Student: The target is a MaoC-like domain-containing protein from Hyphomicrobiales, with this sequence: MHESDIAAFVALSGDDYEAHTDAEVMASSSFGGIIAHGALLVGYMSAAGTKAIRLARERGNDCTPVALGYDRLRFVAPVFPGDELKVTYEVKSVDMERRRSLADVVITNQSGTTVAVAEHVMKWLPK

The starting minibinder is: NDEELAELTETVEDTRAELRALLREVKKLKNVEVQYKPKVELNVNSGSYVLIDTIIIKDKNGKIIKIIVVIIYVQ

Computed backbone of the complex, before any changes:
Amino acid sequence: MHESDIAAFVALSGDDYEAHTDAEVMASSSFGGIIAHGALLVGYMSAAGTKAIRLARERGNDCTPVALGYDRLRFVAPVFPGDELKVTYEVKSVDMERRRSLADVVITNQSGTTVAVAEHVMKWLPK
Amino acid sequence: NDEELAELTETVEDTRAELRALLREVKKLKNVEVQYKPKVELNVNSGSYVLIDTIIIKDKNGKIIKIIVVIIYVQ
């Protein structure tokens, strides 16, 4: 996680709350520094999902994927500038009648600490 | 059980071309059900990732007869 990613998300989203922008205020907080937006982390979950889509296409799936949403999305630890994040996107079930897949999504930092969790629901439309 | 599943499991670290060749051979199998359980591990800072495709082959009764774990490292 680069500090510039946080600044880019502030500029993109307009979410300039002081937890993400004011290092002096946050230095005296219980966090000890600025933290990344929880919503920014969902963007990384989406990037991992794209890799899973490409793998499905290599297996011959010609369907059009549509992300329906994230269920039970939780931000469970702060993310600081300099943190090294890993997104694990793991498909757990596929409902062929409803044309949906369900994946567990977990983000961990360099210490193995979980920082975010969700379930990702994908719909697969026929071409 | 875990020991039976381990004996049925083959792990392959491979390229995408070798994955495609493997998938062509799997599609030739008759009277089997094939299940795919894909997993992605994405490093946010570098953009590198690992694709882990677990291919589970079952007979017509639903018994697992083979598991192939394909691991692809992408820069």

Tutor: The structures and binding effects here are computed rather than measured, so however plausible, they remain predictions.

Student: What does p.Lys27Arg do in the binder's second helix?

Tutor: Lys27 only grazes the target's Arg59, and predicted binding is about the same after the replacement. Arginine brushes target Glu58 too, apparently too lightly to matter. The starting sequence remains the working design.

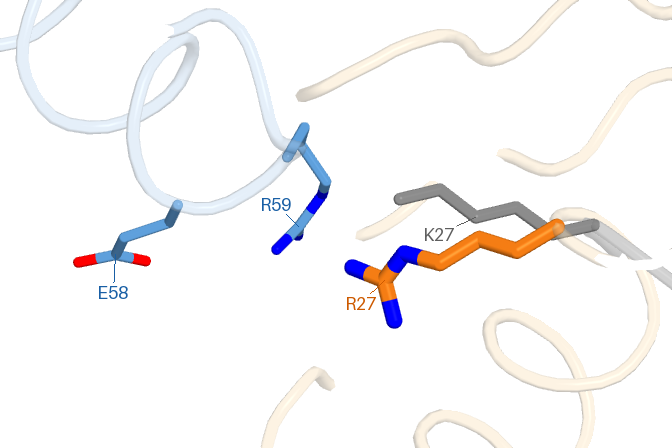
p.Lys27Arg near target Glu58 and Arg59, with the old side chain gray, the new one orange and target residues blue. Only one of the repeated predictions is pictured each time, with dashes for its possible hydrogen bonds; the text goes by what most predictions agree on, which may be fewer bonds.

Student: And p.Glu41His + p.Tyr49Phe?

Tutor: Glu41, in the binder's second strand, skims target Lys86, Val87 and Thr88, while Tyr49, in the third, rests against target Lys51. This variant is a poorer predicted binder. His41 hydrogen-bonds to Thr88 and Phe49 keeps the Lys51 contact, but binder Leu23 leaves target Arg59. Neither replacement can be singled out.

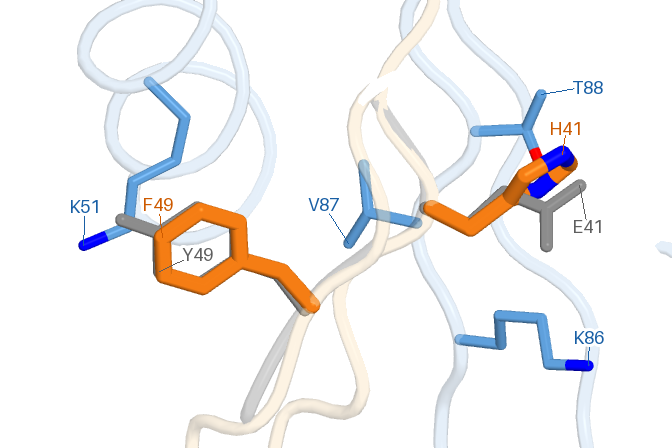
p.Glu41His + p.Tyr49Phe with target Lys51, Lys86, Val87 and Thr88.

Student: What about p.Tyr36Gln + p.Lys39Glu?

Tutor: On the second strand, Tyr36 leans on target Arg59, and Lys39 lies against target Thr88 and Glu90. The pair is predicted to weaken binding greatly, and no reliable placement emerges. Losing the aromatic ring could be responsible, as could charge repulsion from Glu90.

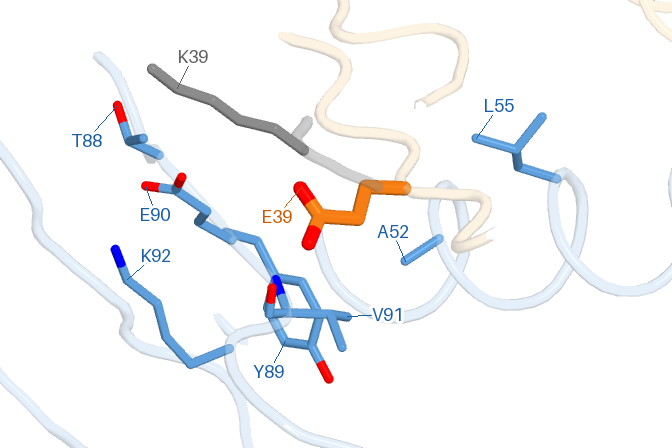
p.Lys39Glu laid onto the earlier pose, near target Thr88 and Glu90.

Student: How does p.Arg16Leu fare?

Tutor: Arg16, in the second helix, lies against target Glu58 and forms a salt bridge with it. Predicted binding is weaker with leucine, which finds no lasting contact. Binder Arg20 takes over the bridge, but Leu23 loses target Arg59, so the helix may sit less well.

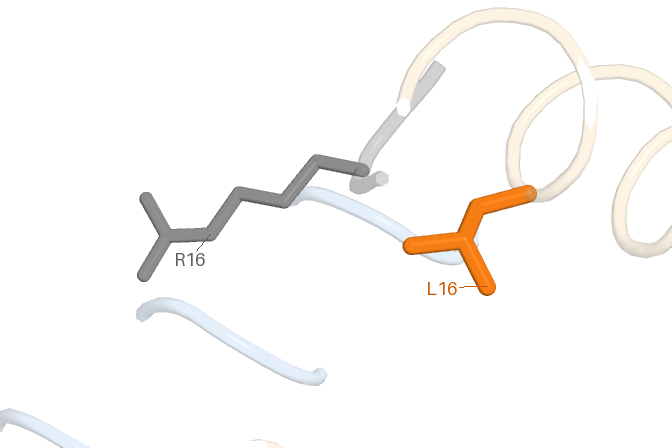
p.Arg16Leu with the old binder laid onto the new pose, and no target residue near enough to draw.

Student: What happens with p.Tyr36Phe + p.Val40Asn?

Tutor: Tyr36 touches target Arg59. Val40 nestles against the target's helical Lys51 and Ala52, while its backbone hydrogen-bonds to that of target Tyr89. The variant is a far poorer predicted binder, with no dependable pose. A polar amide may suit this snug site badly, though the lost tyrosine hydroxyl could also matter.

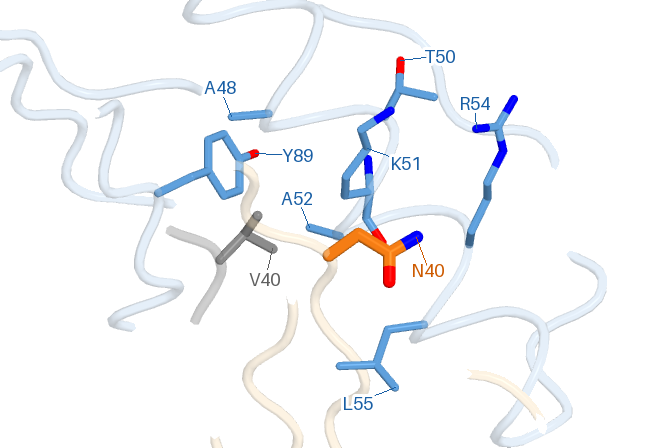
p.Val40Asn laid onto the earlier pose, near target Lys51, Ala52 and Tyr89.

Student: And p.Glu41His + p.Asn45Asp?

Tutor: Glu41 hardly engages the target, but Asn45, in a binder loop, hydrogen-bonds to the backbone of target Met1 and Asp83 and touches Glu84. Predicted binding is much weaker, and the placement is uncertain. Aspartate lacks the amide's hydrogen-bond donor and brings negative charge toward two acids, a plausible cause, although His41 may contribute.

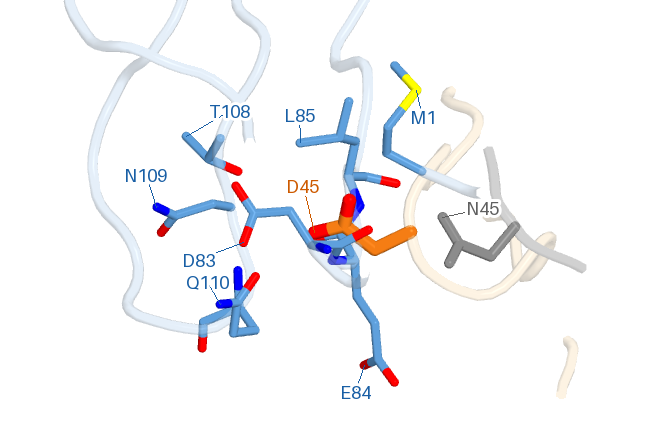
p.Asn45Asp laid onto the earlier pose, near target Met1, Asp83 and Glu84.

Student: What does p.Val40Leu do?

Tutor: Valine fits against target Lys51 and Ala52, and replacing it is predicted to diminish binding. Leucine keeps the backbone bond to target Tyr89 but trades Ala52 for Ala48, and binder Asp53 loses target Leu55. The compact, strand-favoring valine probably fits better.

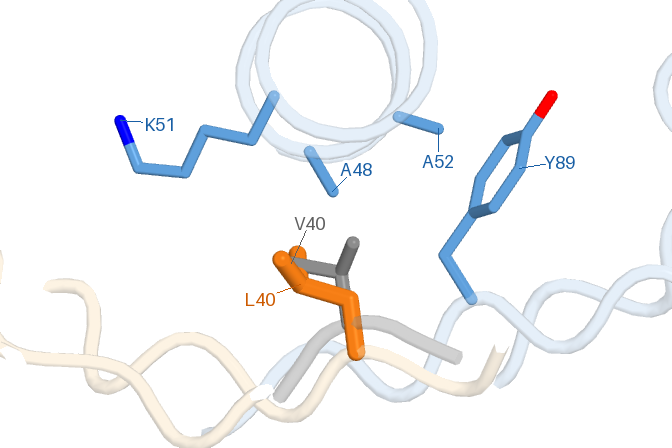
p.Val40Leu among target Ala48, Lys51, Ala52 and Tyr89.

Student: How about p.Leu42Phe + p.Asp53Leu?

Tutor: Leu42, on the second strand, touches target Ala47 and Ala48 and pairs its backbone with Val87. Asp53, on the third, touches target Leu55 and forms a salt bridge with Arg59. Together the replacements are predicted to strengthen binding, and this becomes the working design.

Phe42 keeps leucine's contacts and also presses against target Lys51 and Val87. Leu53 gives up the bridge but lies along Arg59, while binder Leu51 gains target Lys51 and Leu55. Fuller nonpolar packing is the likely reason, though the credit cannot be divided.

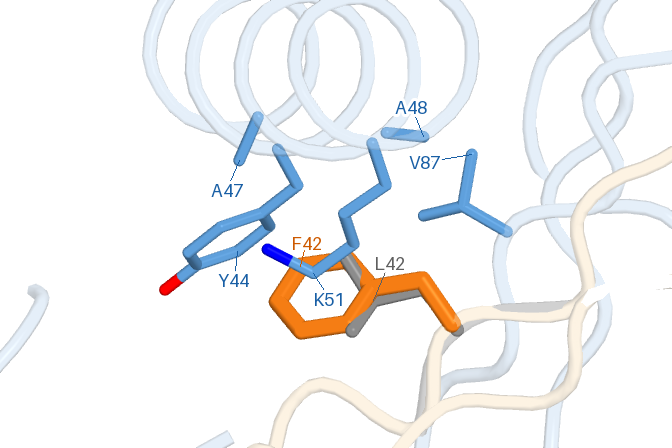
p.Leu42Phe among target Tyr44, Ala47, Ala48, Lys51 and Val87.

Student: What does p.Lys27Arg do in this setting?

Tutor: Lys27 has no persistent target contact here. Predicted binding is essentially unchanged, so the working design stays. Arg27 hydrogen-bonds to the backbone of target Arg59, but binder Leu51 loses target Lys51, perhaps offsetting that.

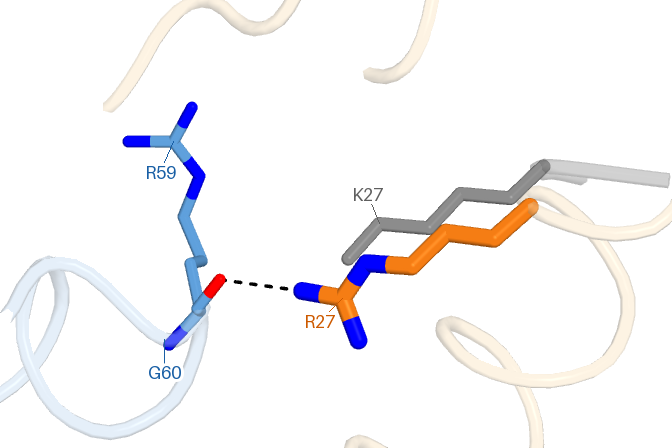
p.Lys27Arg beside target Arg59 and Gly60.

Student: And p.Arg20Lys + p.Val40Arg?

Tutor: Arg20, in the second helix, just reaches target Glu58, while Val40 sits against target Lys51 and Ala52 and pairs with Tyr89. These replacements are predicted to diminish binding sharply. The binder adopts a different pose, where neither new residue holds a contact. I suspect that long, charged arginine cannot fit valine's site, but it is not tested alone.

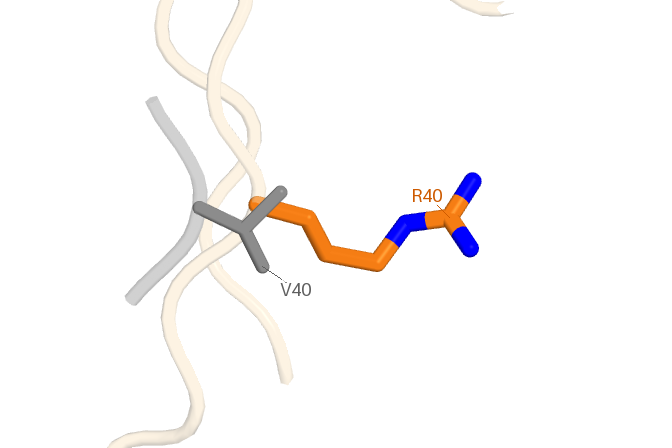
p.Val40Arg with the old binder laid onto the new pose, and no target residue within drawing range.

Student: What about p.Lys39Arg + p.Tyr49Lys?

Tutor: Lys39 touches target Thr88 and Glu90, and Tyr49 covers target Lys51. The result is a much poorer predicted binder. Both new residues keep those partners, but other contacts slip, including binder Phe42 with target Ala47. Putting a positive charge against Lys51 may be costly, though the contacts do not settle the cause.

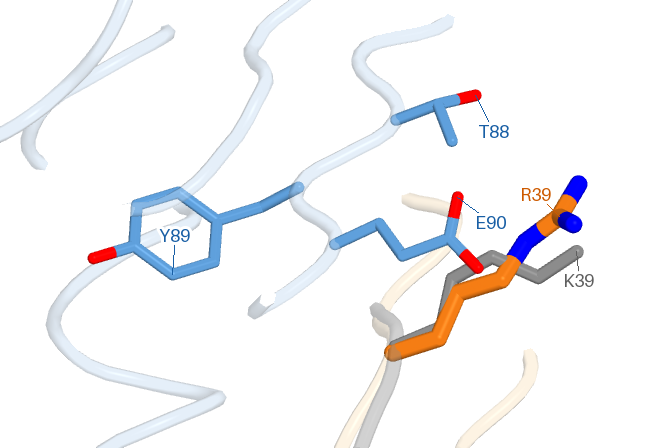
p.Lys39Arg beside target Thr88, Tyr89 and Glu90.

Student: What happens with p.Leu51Arg?

Tutor: The binder's Leu51, on the third strand, rests on the target's Lys51 and Leu55. Arginine is predicted to weaken binding. It keeps Leu55 and gains a salt bridge to target Glu58, but loses Lys51. An exposed bridge apparently does not make up for nonpolar cover.

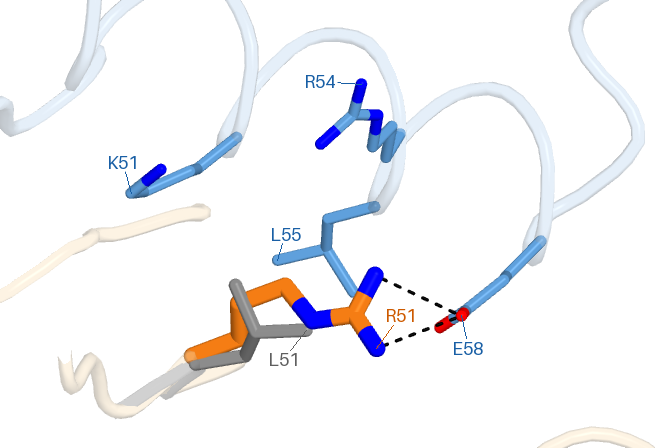
p.Leu51Arg near target Lys51, Arg54, Leu55 and Glu58.

Student: And p.Pro38Asp?

Tutor: Pro38, on the second strand, touches target Val91 and shares a backbone hydrogen bond with it. The variant is a better predicted binder and becomes the working design. Asp38 keeps that bond, contacts target Leu55 and Arg59, and forms a salt bridge with Arg59. Restoring an acidic partner for that arginine probably outweighs a few contacts lost elsewhere, including binder Arg16's close packing with target Glu58.

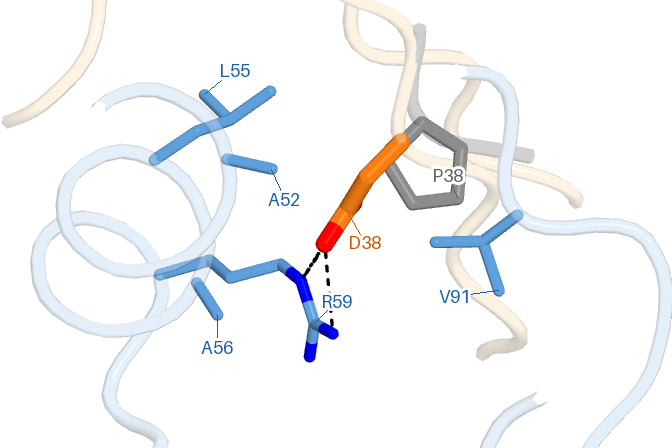
p.Pro38Asp among target Ala52, Leu55, Ala56, Arg59 and Val91.

Student: How does p.Asp38Leu + p.Asn45Gln fare?

Tutor: Asp38 bridges to target Arg59, and Asn45 now hydrogen-bonds to the backbone of target Met1, Asp83 and Leu85. Predicted binding is weaker. Leu38 touches target Ala52, Leu55 and Val91 but loses Arg59, and Gln45 keeps only the Leu85 bond. Binder Arg20 also loses a salt bridge to target Glu58. Any of these polar losses could be responsible.

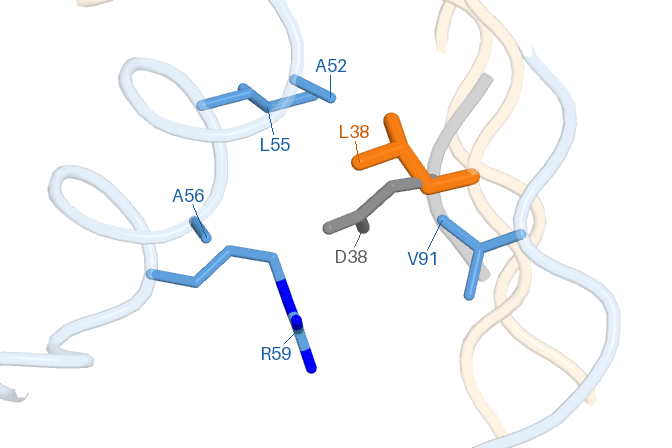
p.Asp38Leu among target Ala52, Leu55, Ala56, Arg59 and Val91.

Student: What about p.Lys27Arg with Asp38 present?

Tutor: Lys27 lightly brushes target Arg59 and Gly60. Predicted binding hardly moves, and the working design stands. Arginine makes the same glancing contacts, suggesting a peripheral position.

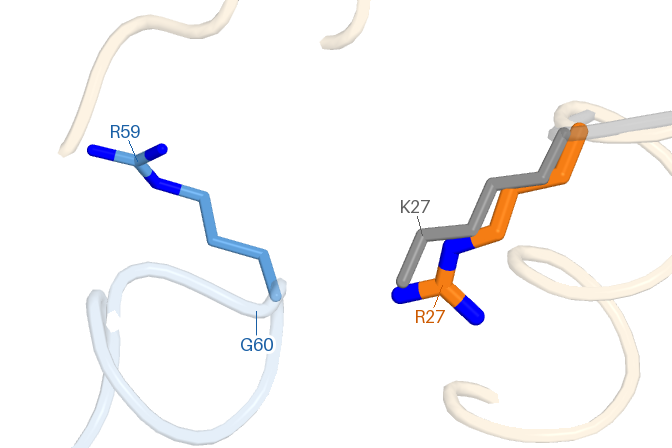
p.Lys27Arg next to target Arg59 and Gly60.

Student: And p.Phe42Tyr?

Tutor: Phe42 sits among target Ala47, Ala48, Lys51 and Val87. The variant is a comparable predicted binder, so phenylalanine stays. Tyrosine makes the same contacts, and its hydroxyl seems to add little.

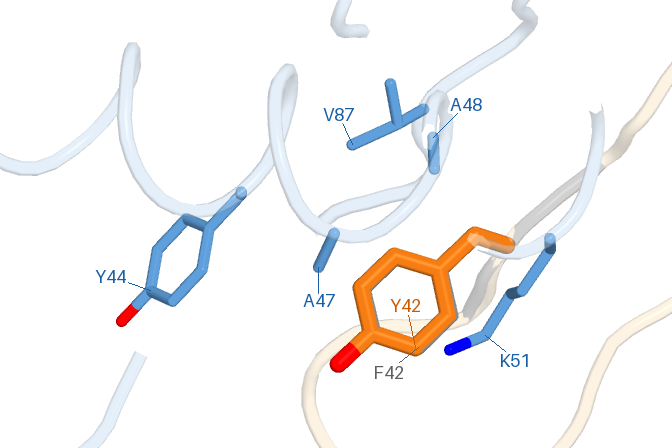
p.Phe42Tyr among target Tyr44, Ala47, Ala48, Lys51 and Val87.

Student: What does p.Arg16Leu do in the current working design?

Tutor: Arg16 has its salt bridge to target Glu58, without the close packing. This time the replacement is predicted to boost binding, and it is kept. Leu16 lies against Glu58 while binder Arg20 supplies a bridge. Earlier, leucine found no steady contact, so the intervening replacements may have brought it within reach.

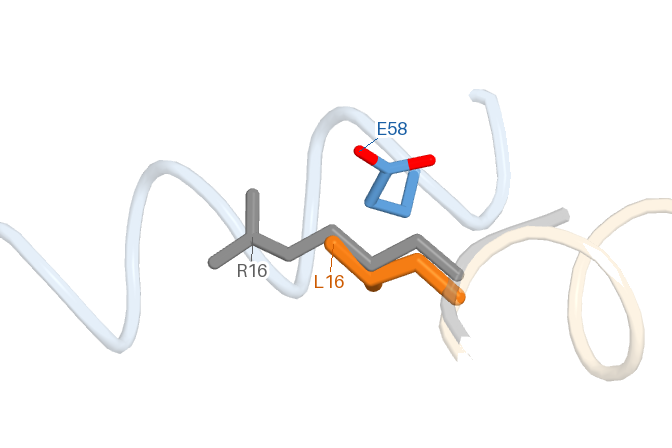
p.Arg16Leu beside target Glu58.

Student: Which design is best overall?

Tutor: The one carrying p.Arg16Leu + p.Pro38Asp + p.Leu42Phe + p.Asp53Leu. It is a far better predicted binder than the start, with a confidently modelled interface. Its sequence is: NDEELAELTETVEDTLAELRALLREVKKLKNVEVQYKDKVEFNVNSGSYVLILTIIIKDKNGKIIKIIVVIIYVQ

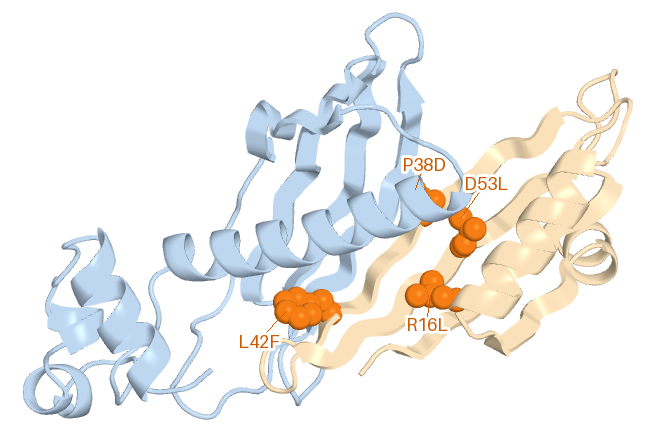
The final complex, target pale blue and binder pale orange, with side chains that differ from the start as orange spheres.

Student: So what does this target want from a binder?

Tutor: The predictions favor a strand whose backbone pairs with target Val91, Tyr89, Val87 and Leu85, through binder positions 38, 40, 42 and 44. Along it, they favor an acid at 38 facing target Arg59, compact valine at 40, and phenylalanine or tyrosine at 42, followed by asparagine at 45 to bond with the target's backbone.

The target's helical Lys51, Leu55 and Arg59 appear to want aromatic or nonpolar cover, supplied by binder Tyr49, Leu51, Leu53, Tyr36 and Leu23. Beside target Glu58, leucine at 16 is favored only in the later design, where it makes contact and Arg20 provides the bridge. Lysine and arginine serve about equally at 27.

The predictions argue against leucine at 40 and arginine at 51. Less certainly, because they come with other replacements, they argue against polar residues at 40, acids at 39 or 45, and lysine at 49.